# Nanobody swaps against a bacterial DUF1844 domain-containing protein

The target is a bacterial DUF1844 domain-containing protein: MSETKQNSSSALSEEKFPQVDFATLILSLSHSALVHLGQAPDPETNQVEKQIPLARQTIDVLAVLQEKTKGNLTGDEERLLEQLLFDLRMRIVELEKSERGRI

The starting nanobody, numbered sequentially along its chain: QVQLQESGGGLVQPGGSLRLSCAASGFTLSDSRTSWVRQAPGEGREWVSDIAPYSGKTFYADSVKGRFTIARDNVKNTLYLLMDSLKSDDTAVYYCARIAGFLSFGTQEYDHWGQGTQVTVSS

Co-folded model of the target and the binder:
Amino acid sequence: MSETKQNSSSALSEEKFPQVDFATLILSLSHSALVHLGQAPDPETNQVEKQIPLARQTIDVLAVLQEKTKGNLTGDEERLLEQLLFDLRMRIVELEKSERGRI
Amino acid sequence: QVQLQESGGGLVQPGGSLRLSCAASGFTLSDSRTSWVRQAPGEGREWVSDIAPYSGKTFYADSVKGRFTIARDNVKNTLYLLMDSLKSDDTAVYYCARIAGFLSFGTQEYDHWGQGTQVTVSS
Repeated sequence: MSETKQNSSSALSEEKFPQVDFATLILSLSHSALVHLGQAPDPETNQVEKQIPLARQTIDVLAVLQEKTKGNLTGDEERLLEQLLFDLRMRIVELEKSERGRI
Repeated sequence: QVQLQESGGGLVQPGGSLRLSCAASGFTLSDSRTSWVRQAPGEGREWVSDIAPYSGKTFYADSVKGRFTIARDNVKNTLYLLMDSLKSDDTAVYYCARIAGFLSFGTQEYDHWGQGTQVTVSS
């Protein structure tokens, strides 16, 4: 196997960040909510911990974004935001059902 | 057992119309998000349209807004894509695909795909 050349850290571009757009913003917020739901490890601590109130707060941020961007999103953006909110809200319902049943 | 079967593709001249159908079995369309996705030759897959579960709110890619109409028949458990004012850029294989649930970072997760139906727009 010959050398693998990817955008390595030795390249002068290691401090460049991916282009930020609306999809990237709401996907990042969705991930933060998943971390607080205990569905992914915190990238800073590498720990998994449920903090349901923080997840709800992040979902509320997404809902505020949905309202404030109404009429100003592309079809892809509007669909993604609706899907993320739907999925996160369903996840909370599932977690609350599990807690009620002591699972 | 979950199956998606597309039909209705064909050859059409620019400005023409087609209606695509996606017959679903093994699940209820109104309880899930099932999308139309297309793939032009040599290109990646492009989301086209879908209908939200339960509410029935419709969404369209900007490239097809005003020309395409998605519809869901819950009695027949069938998803439709009515395509008007077709352009050569609409030439693609059109797939019906079901979203599996929680999104992964950066991508939609589709767990089932139909075989696709070819739409060709050429003079």

All structures and binding effects described here are computed predictions, not measurements.

## Step 1: Arg33→Lys + Ser35→Glu + Phe59→Arg + Tyr110→Arg

Binder Arg33 forms a salt bridge with target Glu82 and packs against Gln83, while Phe59 lies across target Glu78, Arg79 and Glu82. Ser35 hydrogen-bonds to target Arg79, which Tyr110 grazes. The swaps are predicted to be harmful. No reliable pose emerges, but two new arginines near Arg79 may repel it.

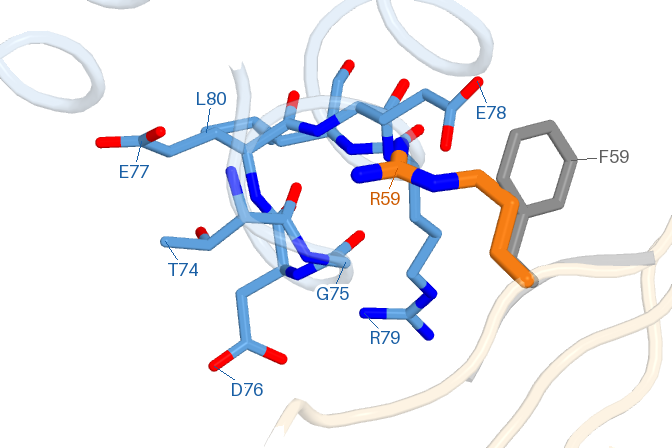
Phe59→Arg overlaid on the earlier pose, with the old side chain gray, the new one orange, and target residues including Glu78 and Arg79 blue. Here and below, any dashes link polar atoms that lie close in one sampled model; a bond that most other predictions lack is treated as absent in the text.

## Step 2: Arg33→Tyr + Ile99→Glu

Arg33 in CDR1 pairs with target Glu82, and Ile99 in CDR3 brushes target Arg79 and Gln83. Predicted binding is reduced. The new contacts are uncertain; partly burying a charge at position 99 could be costly.

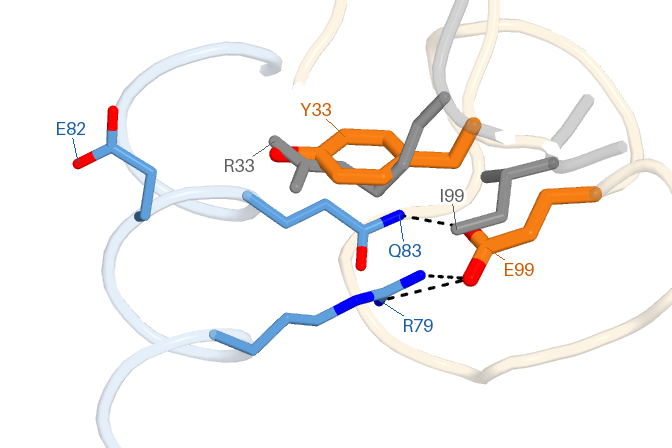
Arg33→Tyr + Ile99→Glu with target Arg79, Glu82 and Gln83.

## Step 3: Phe59→Gln + Ile99→Glu

Phe59 in CDR2 covers target Glu78, Arg79 and Glu82, with Ile99 at the edge of Arg79. The pair is computed to be unfavorable. The binder cannot be placed confidently, perhaps because it loses nonpolar surface that suits the carbon stems of these charged side chains.

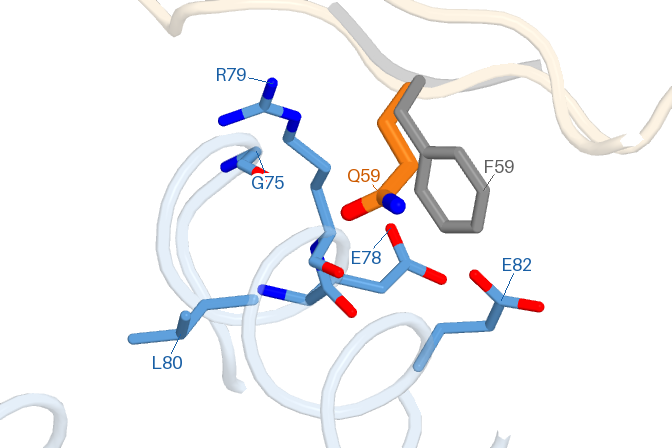
Phe59→Gln overlaid near target Glu78, Arg79 and Glu82.

## Step 4: Phe59→His + Phe105→Thr

Phe59 rests on the target helix around Arg79, and Phe105 in CDR3 meets target Leu27. Replacing both is predicted to be deleterious. No dependable pose results, though smaller, more polar side chains plausibly pack less well.

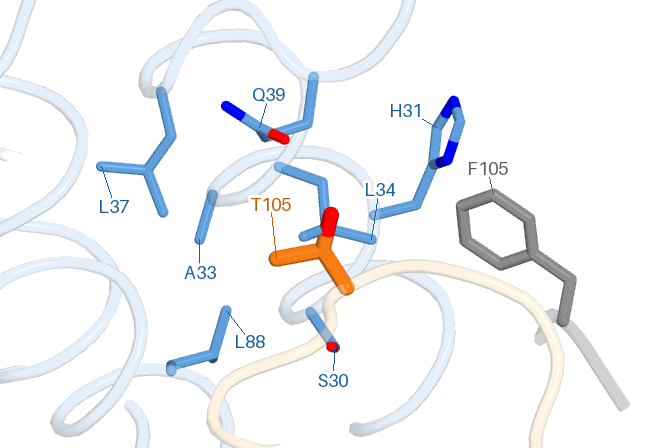
Phe105→Thr overlaid near target His31 and Leu34.

## Step 5: Arg33→Trp + Phe102→Leu + Phe105→Leu

Arg33 pairs with target Glu82, Phe102 lies against target Asp87 and Arg91, and Phe105 touches target Leu27. Predicted binding is essentially unchanged, so the starting nanobody remains the best design so far. The pose is uncertain, but the result suggests that the Arg33 salt bridge is replaceable.

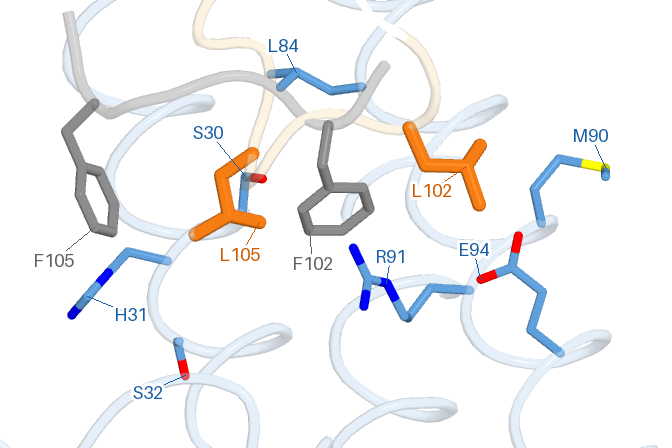
Phe102→Leu + Phe105→Leu overlaid near target His31, Leu84 and Arg91.

## Step 6: Ala52→Leu + Tyr54→Ile

In CDR2, Ala52 just reaches target Glu82 and Tyr54 leans on target Phe86. These swaps are predicted to be harmful. Contacts cannot be assigned; crowding at position 52 or lost aromatic packing at 54 could be responsible.

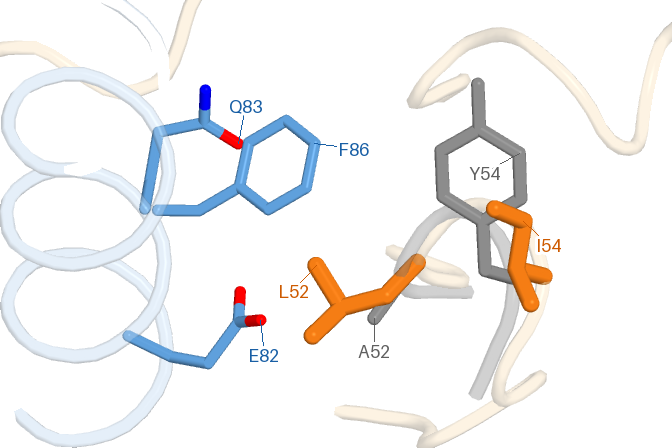
Ala52→Leu + Tyr54→Ile overlaid near target Glu82, Gln83 and Phe86.

## Step 7: Gly101→Arg + Phe102→Leu

In CDR3, Gly101 grazes target Asp87, while Phe102 packs against that residue and target Arg91. Predicted binding is improved, and both swaps carry forward.

Leu102 nestles against target Gln83, Leu84 and Asp87, with a backbone hydrogen bond to Arg91. Binder Arg101 finds no steady partner. The compact leucine may fit the helix better than a rigid ring, although replacing glycine could also stiffen the loop, and neither swap is tested alone.

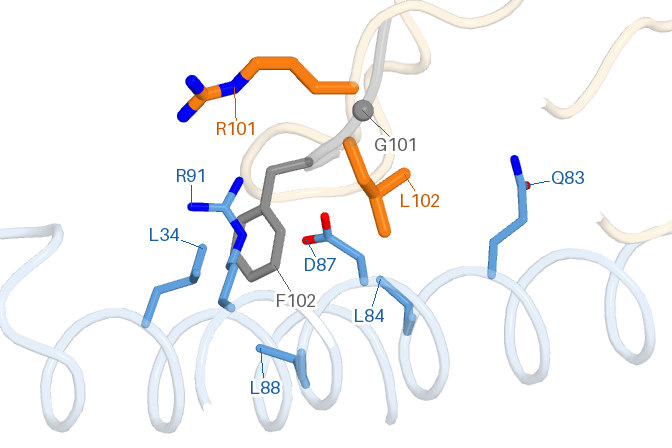
Gly101→Arg + Phe102→Leu with target Gln83, Leu84, Asp87 and Arg91.

## Step 8: Arg101→Gln + Gly106→Phe + Gln108→His

Arg101 has no lasting contact, Gly106 skims target Leu27, and Gln108 hydrogen-bonds to target Arg79 and Gln83. Against the new best design so far, this set is computed to be strongly unfavorable. Its placement is unresolved; a bulky ring replacing glycine might distort CDR3.

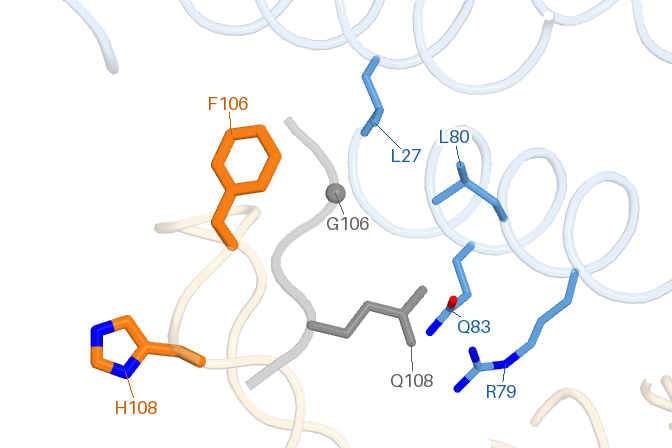
Gly106→Phe + Gln108→His overlaid near target Leu27, Arg79 and Gln83.

## Step 9: Pro53→Ile + Lys57→Arg + Phe59→Leu + Arg101→Lys

Pro53 touches target Phe86, Lys57 forms a salt bridge with target Glu78, Phe59 packs alongside, and Arg101 is unengaged. Predicted binding is sharply reduced. No trustworthy pose remains, and since the charges are preserved, altered shape is a likelier cause.

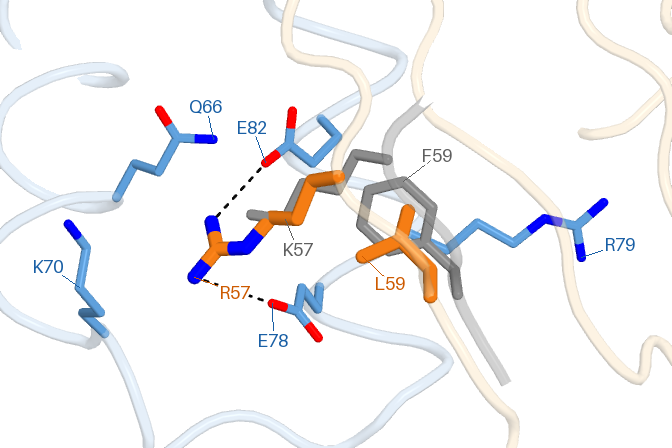
Lys57→Arg + Phe59→Leu with target Glu78, Arg79 and Glu82.

## Step 10: Asp50→Phe + Leu102→Gly

Asp50 makes a salt bridge with target Arg79, and Leu102 sits against target Gln83, Leu84 and Asp87. The swaps are predicted to be very harmful. The complex is poorly defined, plausibly because a charge pair and a hydrophobic anchor vanish together.

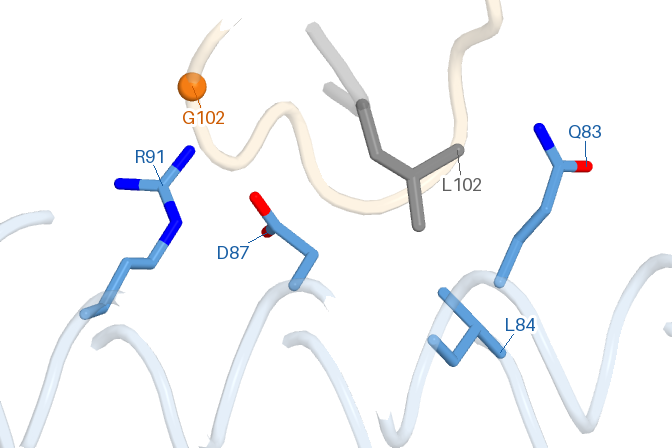
Leu102→Gly overlaid near target Gln83, Leu84 and Asp87.

## Step 11: Arg33→Lys + Tyr110→His

Arg33 contacts target Glu82 and Gln83, and in the best design so far Tyr110 hydrogen-bonds to target Arg79. The pair is predicted to be highly deleterious. No pose is convincing; the shorter side chains may fail to reach across the interface.

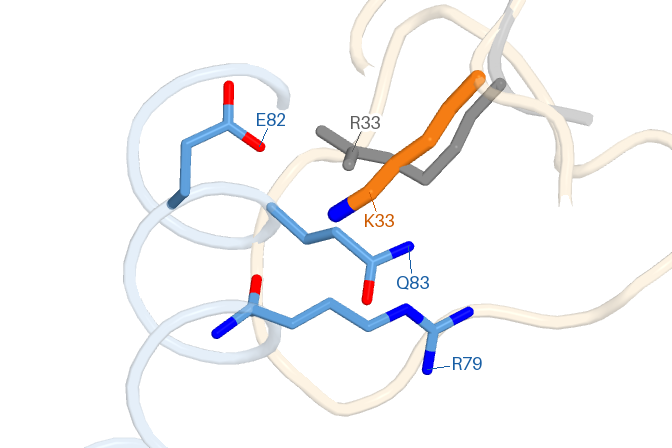
Arg33→Lys overlaid near target Arg79, Glu82 and Gln83.

## Step 12: Ala52→His + Ile99→His + Leu102→Trp

Ala52 brushes target Glu82, Ile99 skims target Arg79 and Gln83, and Leu102 fits beside target Leu84. Predicted binding is greatly reduced. New contacts are unclear, but three larger rings may hold the binder away from the helix.

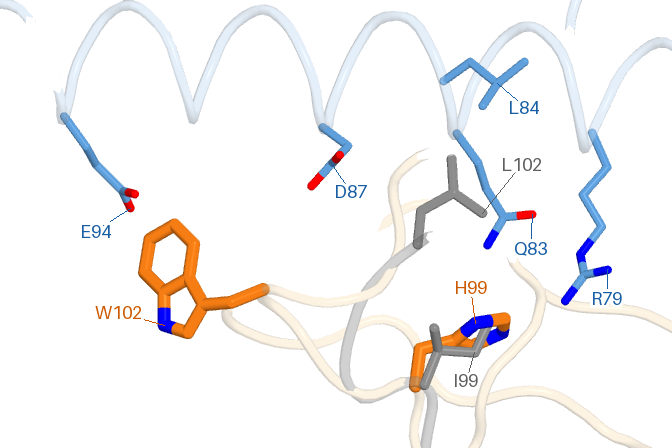
Ile99→His + Leu102→Trp overlaid near target Gln83, Leu84 and Asp87.

## Step 13: Asp50→Gln + Gln108→Arg

Both binder residues engage target Arg79, Asp50 by a salt bridge and Gln108 by a hydrogen bond. The change is computed to be very unfavorable. It yields no reliable pose, and removing a negative charge while adding a positive one beside Arg79 probably works against association.

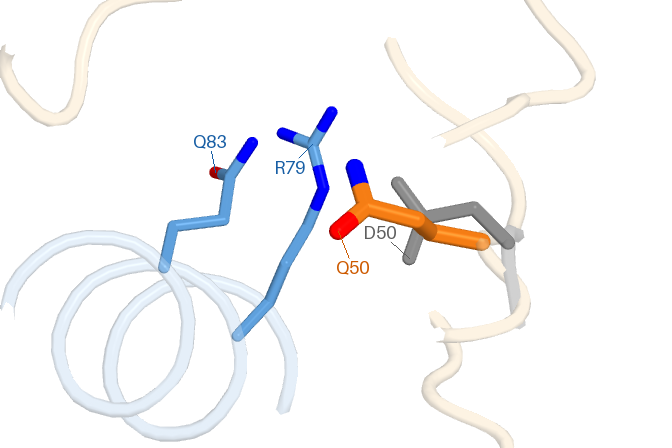
Asp50→Gln overlaid near target Arg79 and Gln83.

## Step 14: Ala52→His + Phe59→Asn + Ser104→Asn + Tyr110→Trp

Ala52 grazes target Glu82, Phe59 and Tyr110 both meet target Arg79, and Ser104 lacks a steady partner. The combination is predicted to be severely harmful. The pose is undetermined, so loss of the Phe59 ring is only one possible explanation.

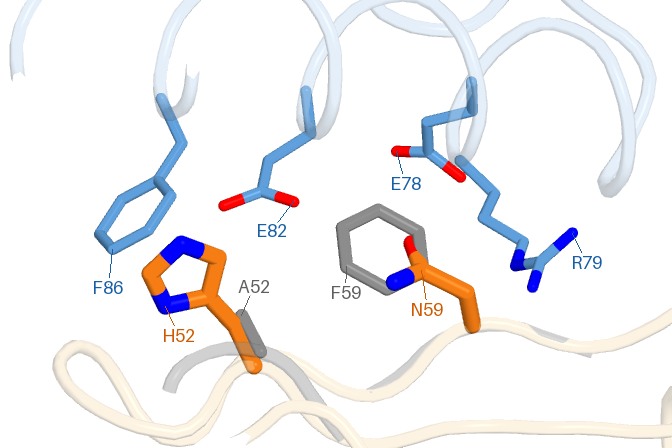
Ala52→His + Phe59→Asn overlaid near target Glu78, Arg79 and Glu82.

## Step 15: Arg33→Trp + Ser104→Phe + Phe105→Gly + Thr107→Glu

Arg33 contacts target Glu82 and Gln83, and Phe105 now covers target Leu27, Ser28 and His31. Binder Ser104 and Thr107 make no lasting contacts. The set is predicted to be beneficial, and all four swaps are kept.

Trp33 trades the salt bridge for packing across target Glu82, Gln83 and Phe86. Phe104 reaches target Leu34, Gly105 only brushes target Leu27, and Glu107 stays free. Leu102 adds a backbone hydrogen bond to target Asp87. Meanwhile, Ser35 loses its bond to target Arg79, and framework Trp47 leaves target Gly75 and Asp76. Broader aromatic packing may outweigh these losses, though no single swap can be credited.

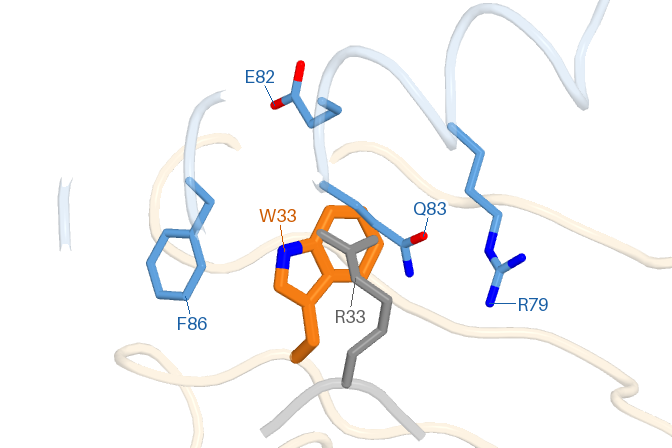
Arg33→Trp with target Glu82, Gln83 and Phe86.

## Step 16: Pro53→Ala + Ile99→Leu + Gln108→Pro

Pro53 rests on target Phe86. Ile99 grazes target Gln83, which Gln108 both packs against and hydrogen-bonds to. The swaps are computed to be favorable and carry forward.

Ala53 retains the contact with target Phe86, and Leu99 joins it there. Pro108 only skims target Arg79 and Gln83, while Phe59 regains packing against target Glu82. Fuller burial of Phe86, perhaps with a stiffer CDR3, may repay the lost hydrogen bond.

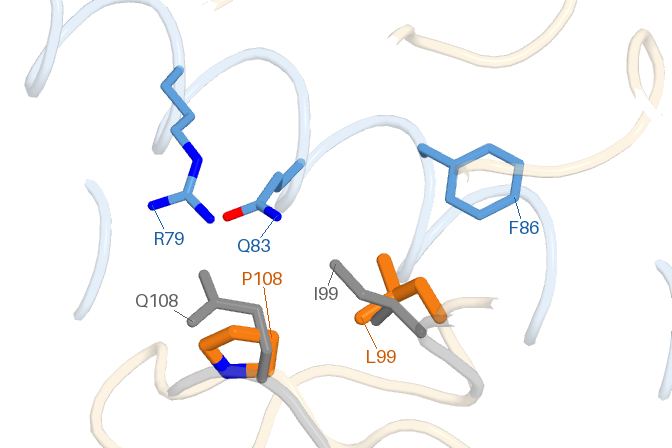
Ile99→Leu + Gln108→Pro with target Arg79, Gln83 and Phe86.

## Step 17: Thr34→Ile + Phe104→Asp + Gly105→Leu + Glu107→Thr

Phe104 lies against target His31 and Leu34, Gly105 brushes target Leu27, and binder Thr34 and Glu107 have no steady partners. The set is predicted to be neutral and is not kept. Asp104 and Leu105 touch target Leu27 lightly, while Ile34 and Thr107 remain unengaged. The Phe104 patch may be secondary, unless the other swaps compensate.

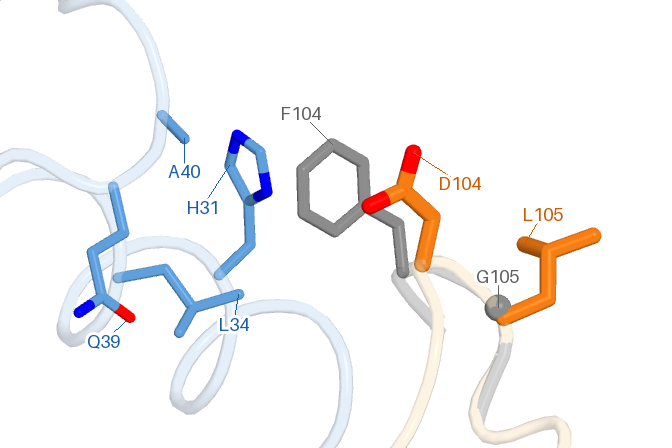
Phe104→Asp + Gly105→Leu with target His31, Leu34 and Gln39.

## Step 18: Phe59→Gly + Leu99→Ile + Leu102→Trp + Gly106→Asn

Phe59, Leu99 and Leu102 line the target helix from Glu78 to Arg91, while Gly106 grazes target Leu27 and Leu80. Predicted binding is much reduced, and the swaps are dropped. No clear pose emerges; a gap at position 59 and crowding at 102 would fit the earlier results.

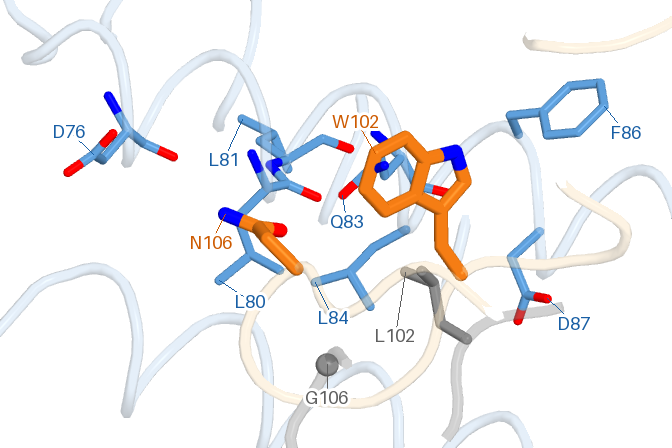
Leu102→Trp + Gly106→Asn overlaid near target Leu80, Leu84 and Asp87.

## The final design and what the target wants

The best design overall comes from step 16 and includes the swaps of steps 7 and 15. Its modelled interface is confident, and its predicted binding is greatly improved over the start.

Final sequence: QVQLQESGGGLVQPGGSLRLSCAASGFTLSDSWTSWVRQAPGEGREWVSDIAAYSGKTFYADSVKGRFTIARDNVKNTLYLLMDSLKSDDTAVYYCARLARLLFGGEPEYDHWGQGTQVTVSS

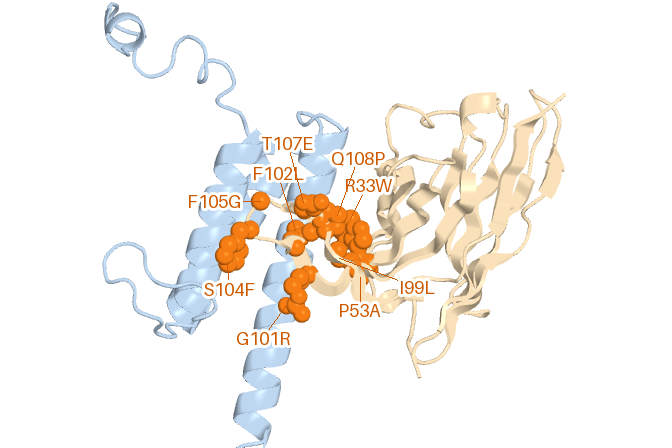
The final complex, with the target pale blue, the binder pale orange and side chains that differ from the start as orange spheres.

The predictions favor hydrophobic packing along the target helix from Glu78 to Arg91. Aromatic binder residues cover its long polar side chains: Trp47 and Phe59 around target Arg79, and Trp33 over target Glu82 and Gln83. Trp33, small Ala53 and aliphatic Leu99 surround target Phe86. Position 102 suits a medium-sized leucine beside target Leu84, with backbone hydrogen bonds to Asp87 and Arg91.

The favored polar partners are acidic Asp50 for target Arg79, and Ser55 and basic Lys57 for target Glu82. Binder positions 104, 105 and 107 appear more tolerant. Arg101 sits near the like-charged target Arg91, so its value is uncertain.

The predictions disfavor sets that remove Phe59 or Asp50, enlarge Ala52 or Gly106, make position 99 polar, put glycine or tryptophan at 102, or add positive charge near target Arg79. Because swaps always come in groups, each preference remains an inference.